# Shaping a nanobody against an Fe-S metabolism associated domain

Our target was a bacterial Fe-S metabolism associated domain-containing protein.

Target sequence: MTFDEKIKEYKEHIEVLKDIDKLEVYQWLIGLGKKLTDDSLSETKHTEDNRVSRCQFDLFVDKEDNKFKAWSNAMIAAGYAYILVDIFNSMTEEEFMNTTVEDFKKMKLDEMLTMNRQTGFYQMIEMMLNKS

Starting nanobody, numbered sequentially like the target: QVQLQESGGGLVQAGGSLRLSCAVSGSTSGIIYTGWYRQAPGKQREFVASIVFLGYTSYRDSVKGRFTISRDNAKNTVYLQMNSLKPEDTAVYYCNAEVLSPVKGEPPYDYWGQGTQVTVSS

Every structure and every effect on binding you will meet here comes from computation, and none was measured at the bench.

## Round 1: L54→N

We began in the nanobody's CDR2, where L54 rested against Q27 and I30 on a target helix. With L54→N, the design ranked higher, and we carried it forward. The asparagine gave up that packing and hydrogen-bonded to Q27. Leucine can only lean on a glutamine, so a polar partner probably suited this spot better.

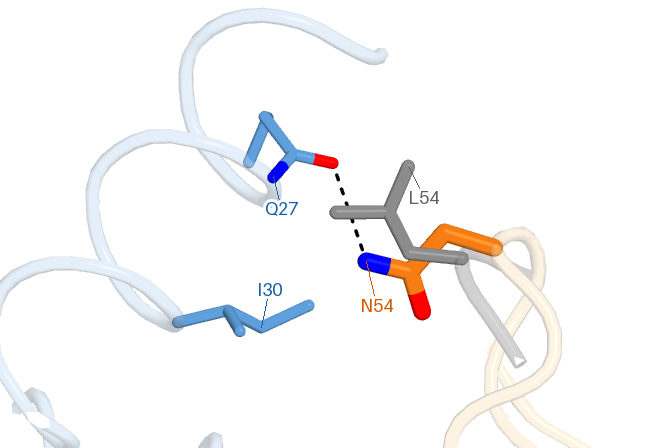
L54→N beside target Q27 and I30, with the old side chain gray, the new one orange and target residues blue, as in all the close-ups. Here and below, any dashes link polar atoms that lie close in one sampled model; a bond that most other predictions lack is treated as absent in the text.

## Round 2: P108→D

Over in CDR3, P108 lay against the target's M112, L113 and T114. P108→D was predicted to weaken binding, so the proline stayed. The aspartate formed a salt bridge with target K22 but kept only T114 of the old contacts, and the binder's S101 and D110 lost hydrogen bonds. The new charge pair apparently could not replace the proline's nonpolar fit and its hold on the loop.

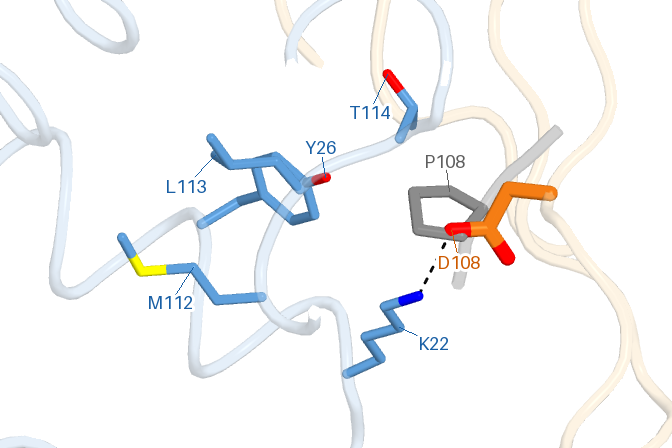
P108→D with target K22, Y26, M112, L113 and T114.

## Round 3: P108→R

P108→R put the opposite charge in place of that same proline on target residues 112 to 114. It ranked far lower than the best design so far and was dropped. The arginine could not be placed with confidence, so we have no contacts to interpret. A long, charged side chain may simply be a poor match for a proline's niche.

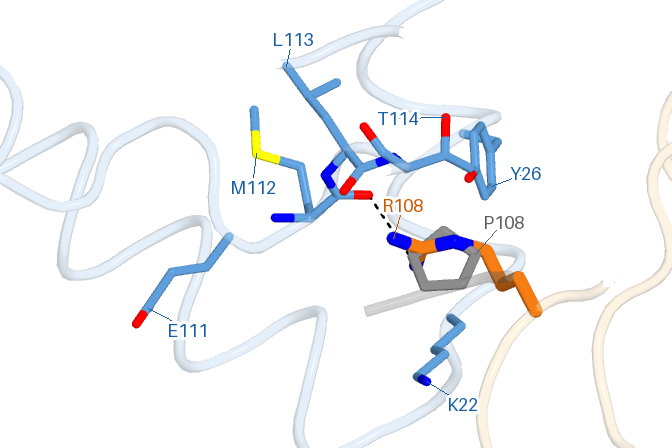
P108→R with target K22, Y26 and E111 through T114.

## Round 4: V52→Y

Back in CDR2, V52 only grazed the target's I30. With V52→Y, the modelled interaction got much stronger, and this became the best design so far. The tyrosine packed against I30, M75 and I76, and hydrogen-bonded to the backbone of M75. Elsewhere, binder P107 settled against target E111. The ring likely filled a hydrophobic space that valine was too short to reach, with the hydroxyl anchoring its tip.

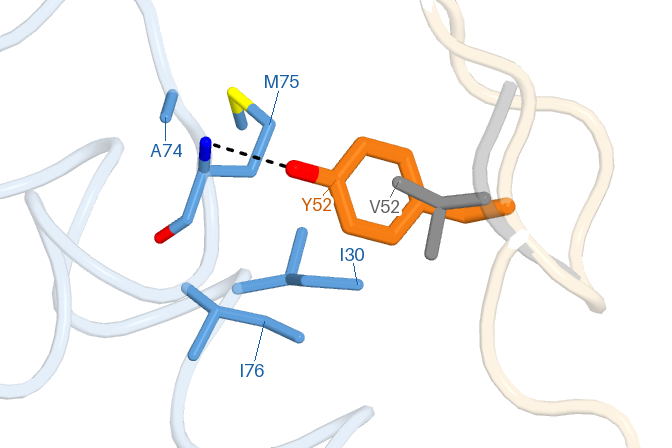
V52→Y among target I30, A74, M75 and I76.

## Round 5: S58→D

S58, also in CDR2, made a hydrogen bond to the backbone of target N73. S58→D underperformed in silico, and we kept the serine. The aspartate touched A74 and bonded to the M75 backbone instead, while binder P107 came away from target E111. Perhaps the exchange did not repay the cost of holding a charge there, though the contacts leave that open.

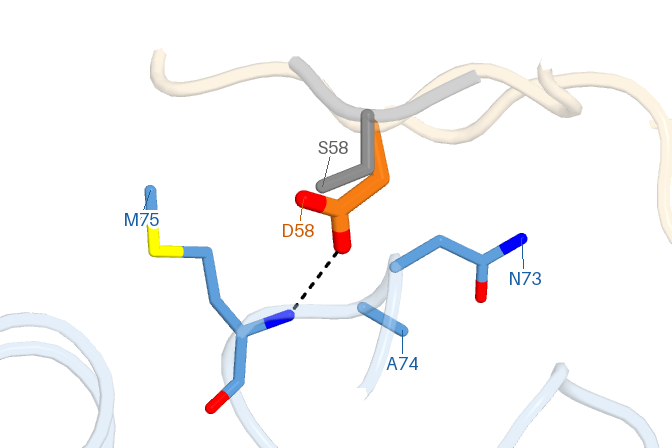
S58→D near target N73, A74 and M75.

## Round 6: Y52→L

Y52→L replaced the binder tyrosine that sat on target I30, M75 and I76. The substitution was expected to reduce affinity sharply and went no further. Leucine still reached I30 and I76, but lost both the packing and the hydrogen bond at M75. It seems that being hydrophobic was not enough without tyrosine's reach or its hydroxyl.

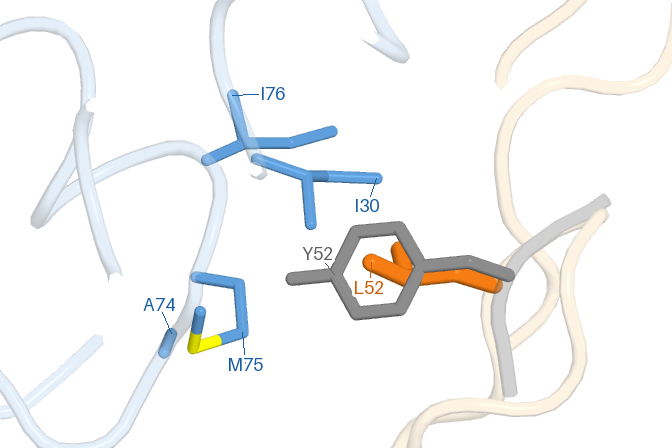
Y52→L with target I30, A74, M75 and I76.

## Round 7: F53→M

Next door, binder F53 covered L23, Y26 and Q27 on the target helix. F53→M ranked much lower, so phenylalanine remained. Methionine touched the very same residues, but binder N54 lost its hydrogen bond to Q27 and P107 its contact with E111. A flat, rigid ring may both fit this surface better and steady its neighbour.

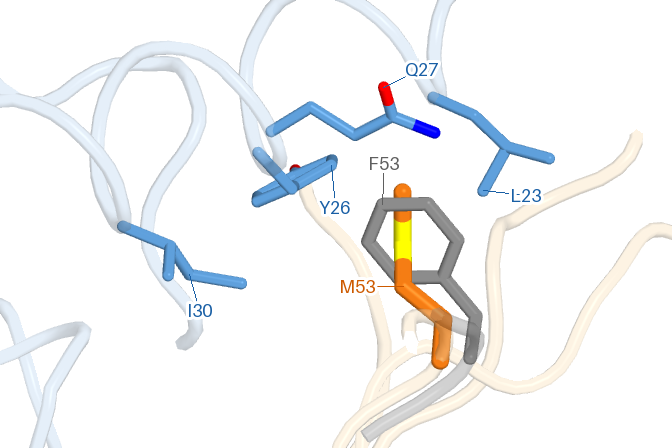
F53→M against target L23, Y26, Q27 and I30.

## Round 8: E106→G

E106 in CDR3 barely brushed the target's E111. E106→G was predicted to weaken binding and was set aside. Glycine made no lasting contact, and the adjacent P107 slipped off E111. With so little direct contact to lose, the likelier cause was a more flexible loop.

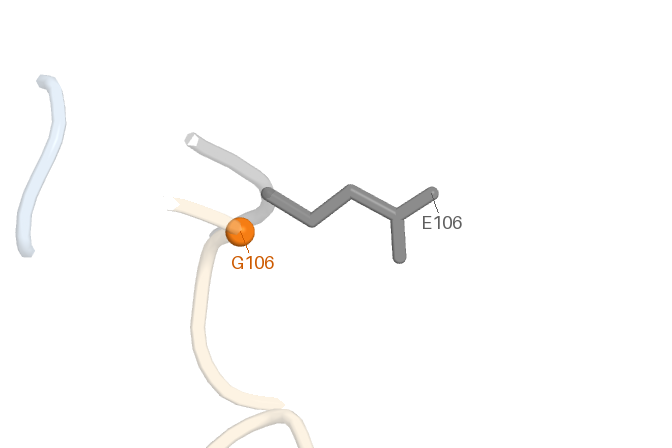
E106→G, with no target residue close enough to be drawn.

## Round 9: N54→L

N54→L returned the original leucine to the position where asparagine hydrogen-bonded to target Q27. The modelled interaction became much weaker, and we held on to N54. Leucine packed on Q27 but could not bond to it. That agreed with round 1 and again suggested that the polar contact mattered.

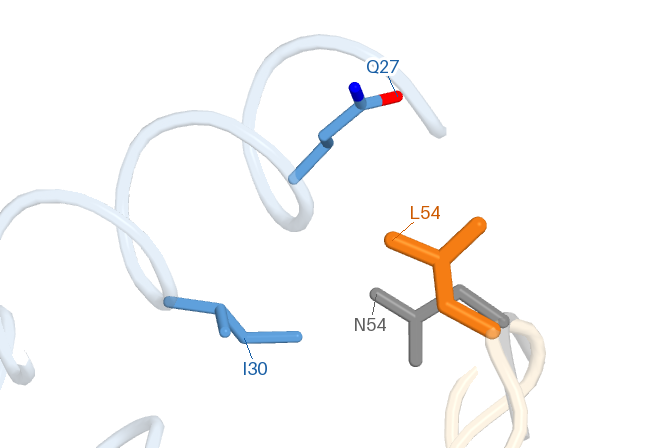
N54→L beside target Q27 and I30.

## Round 10: Y33→E

In CDR1, Y33 had started out against target F57 and I76, but by now it merely skimmed R117. Y33→E outperformed the best design so far in silico and took its place. The glutamate formed a salt bridge with R117, which probably turned an underused position into a useful match for the target's positive charge.

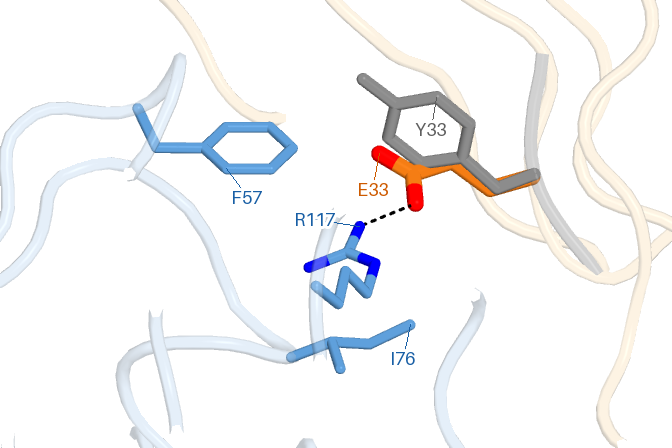
Y33→E with target F57, I76 and R117.

## Round 11: Y52→F + S58→D + Y109→P

Here the substitutions came as a group, Y52→F + S58→D + Y109→P. Binder Y52 was packed and hydrogen-bonded as before, S58 lightly touched target residues 73 to 75, and Y109 in CDR3 grazed target T114. The combination ranked far lower and was discarded.

F52 kept the packing but lacked the hydroxyl for the M75 backbone, D58 bonded to that backbone, and P109 had no stable contact. The missing hydroxyl is a tempting explanation, but S58→D had already underperformed alone, and a new proline could have bent CDR3. We cannot divide the blame.

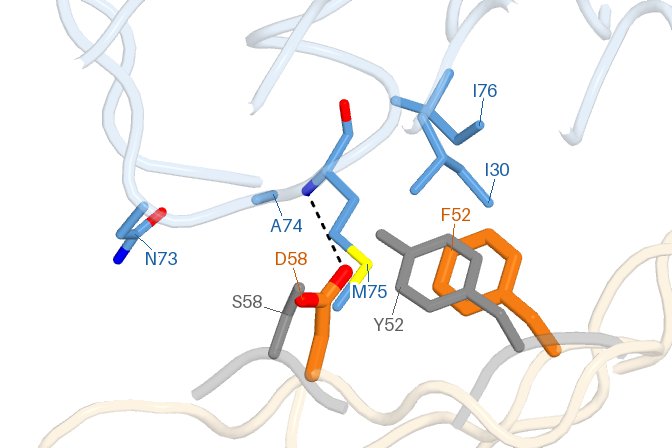
Y52→F + S58→D with target I30, N73, A74, M75 and I76.

## Round 12: Y56→D + S58→D + D110→E

Another group was Y56→D + S58→D + D110→E. In CDR2, Y56 packed on target I30 and M75 and hydrogen-bonded to K34, while S58 made only its light contacts. In CDR3, D110 hydrogen-bonded to target T114 and N116. Together the substitutions were expected to enhance affinity, and all were carried forward.

D56 formed a salt bridge with K34 and still touched M75. D58 packed on A74 and M75 and bonded to the M75 backbone. E110 lay against T114 and N116, keeping the bond to N116, and binder Y52 gained one to the backbone of target I76. The salt bridge plausibly helped, but no substitution was isolated. Notice that S58→D, unfavorable alone, was at least tolerated in this company.

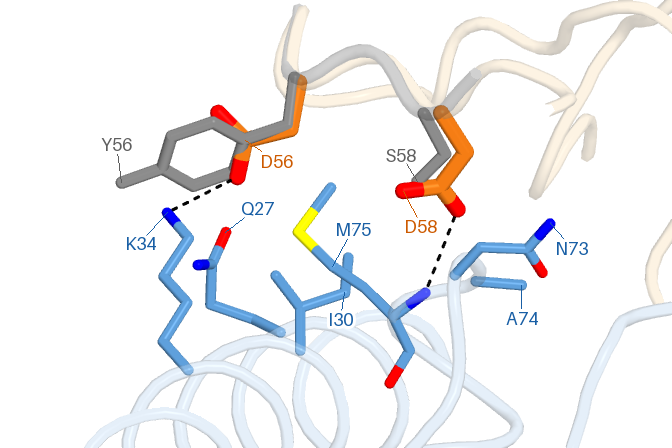
Y56→D + S58→D with target Q27, I30, K34, N73, A74 and M75.

## Round 13: Y52→V

By this point binder Y52 packed on target I30, M75 and I76 and bonded to the backbones of M75 and I76. Y52→V was predicted to weaken binding greatly, so tyrosine stayed. Valine scarcely reached I30, and the damage spread: binder N54 lost its bond to Q27, and D56 its salt bridge with K34. New hydrogen bonds elsewhere did not make up for it. The tyrosine appeared to seat much of CDR2.

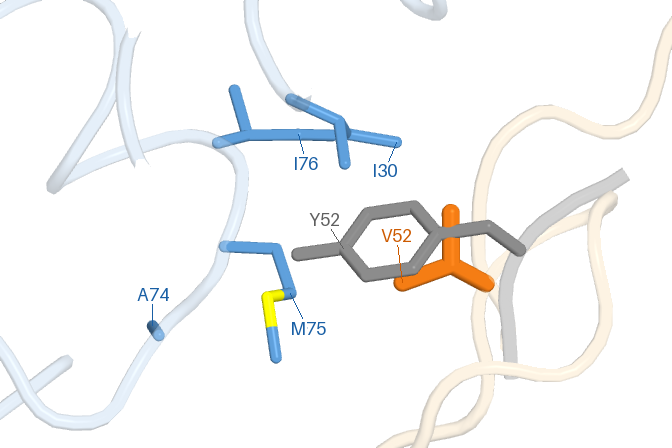
Y52→V with target I30, A74, M75 and I76.

## Round 14: N54→L + D56→Y + T57→K

N54→L + D56→Y + T57→K all fell in CDR2. N54 had been bonded to target Q27, D56 paired with K34, and T57 just in touch with M75. This design underperformed badly in silico and was not kept.

L54 packed on Q27, Y56 packed on I30 and M75, and K57 remained marginal. Trading polar partnerships for packing was the likely cost. Only N54→L had been shown to rank lower alone, so the share of the others is unknown.

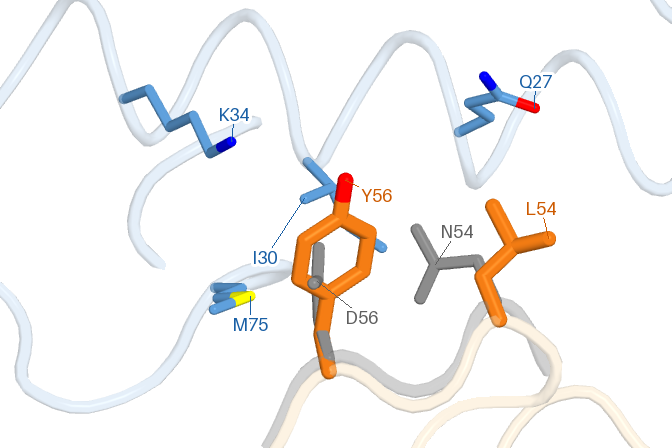
N54→L + D56→Y with target Q27, I30, K34 and M75.

## Round 15: P108→G

P108→G removed the CDR3 proline ring from its seat on target M112, L113 and T114. The modelled interaction got far weaker, and proline was retained. Glycine made a backbone hydrogen bond with target M115, and binder E98 picked up bonds to T114 and N116, but the proline's packing was gone. Acidic, basic and tiny replacements had all ranked lower, which points to proline's shape and rigidity.

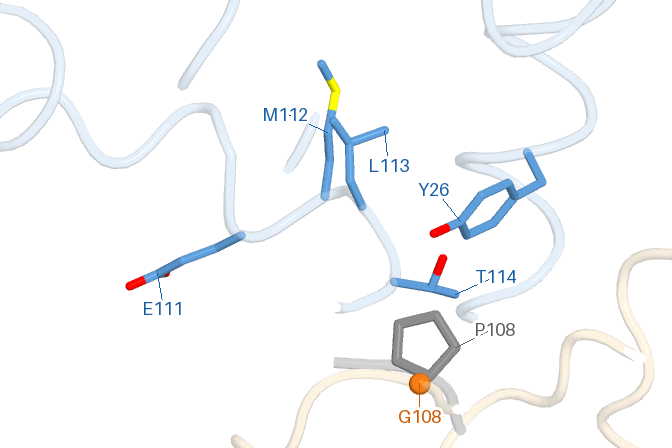
P108→G with target Y26 and E111 through T114.

## Round 16: E106→H

E106→H revisited the binder glutamate at the fringe of target E111. The ranking was essentially unchanged, and we kept E106. Histidine made the same glancing contact. So the negative charge seemed dispensable, which fits the idea that glycine's trouble was flexibility.

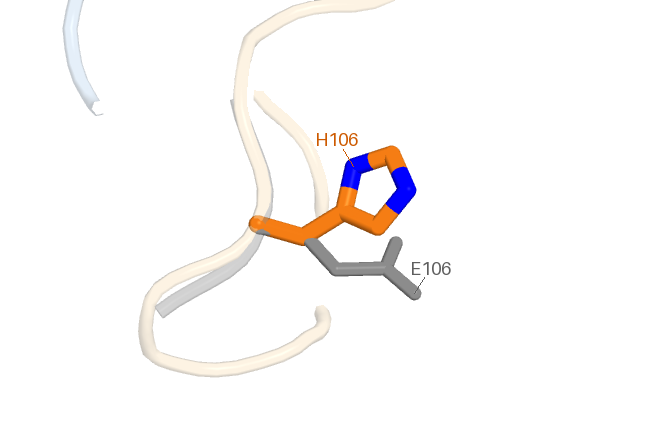
E106→H, with no target residue near enough to be shown.

## Round 17: D58→G

Binder D58 packed on target A74 and M75 and bonded to the M75 backbone. D58→G ranked lower, leaving the aspartate in place. Glycine only brushed target N73, and binder Y52 lost its bond to the I76 backbone. The aspartate probably helped hold this edge of CDR2, although beating glycine does not show that it beat the original serine.

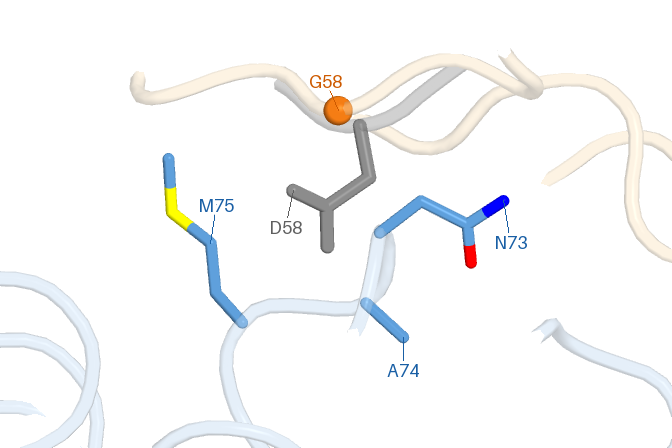
D58→G near target N73, A74 and M75.

## The resulting design

The overall best was the design from round 12, carrying Y33→E + V52→Y + L54→N + Y56→D + S58→D + D110→E. It ranked far higher than the starting nanobody, with a confidently predicted interface.

Final sequence: QVQLQESGGGLVQAGGSLRLSCAVSGSTSGIIETGWYRQAPGKQREFVASIYFNGDTDYRDSVKGRFTISRDNAKNTVYLQMNSLKPEDTAVYYCNAEVLSPVKGEPPYEYWGQGTQVTVSS

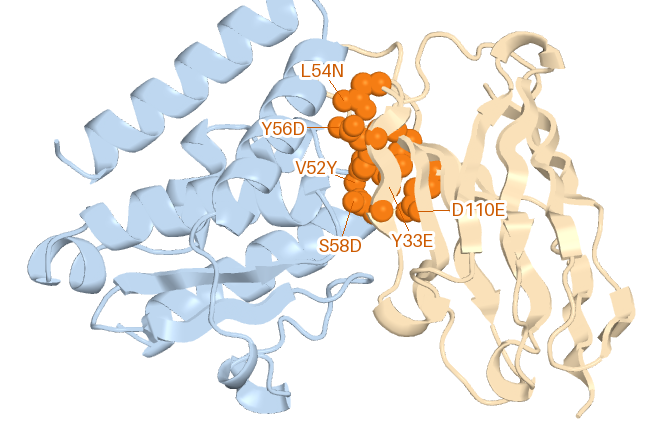
The whole final complex, with the target pale blue, the binder pale orange and side chains that differ from the start as orange spheres.

## What this target wants from a binder

So what should you take away? The predictions favor an aromatic core in CDR2: tyrosine at 52, reaching target I30, M75 and I76 and bonding to the backbone there, and phenylalanine at 53, lying on L23, Y26 and Q27. In CDR3 they favor proline at 108, against target residues 112 to 114.

Around that core, they favor matched polar partners, with asparagine at 54 for target Q27 and glutamate at 33 for target R117. Aspartate at 56, facing target K34, aspartate at 58 and glutamate at 110 were favored as a set, with less certain individual value. Binder I32, Y37, F47, E98, L100 and S101 also contacted the target but were never varied.

The predictions argue against aliphatic side chains at 52, 53 or 54, charges at 108, and glycine at 58, 106 or 108. And a new salt bridge or hydrogen bond was no guarantee of a higher rank when close packing was lost to make it.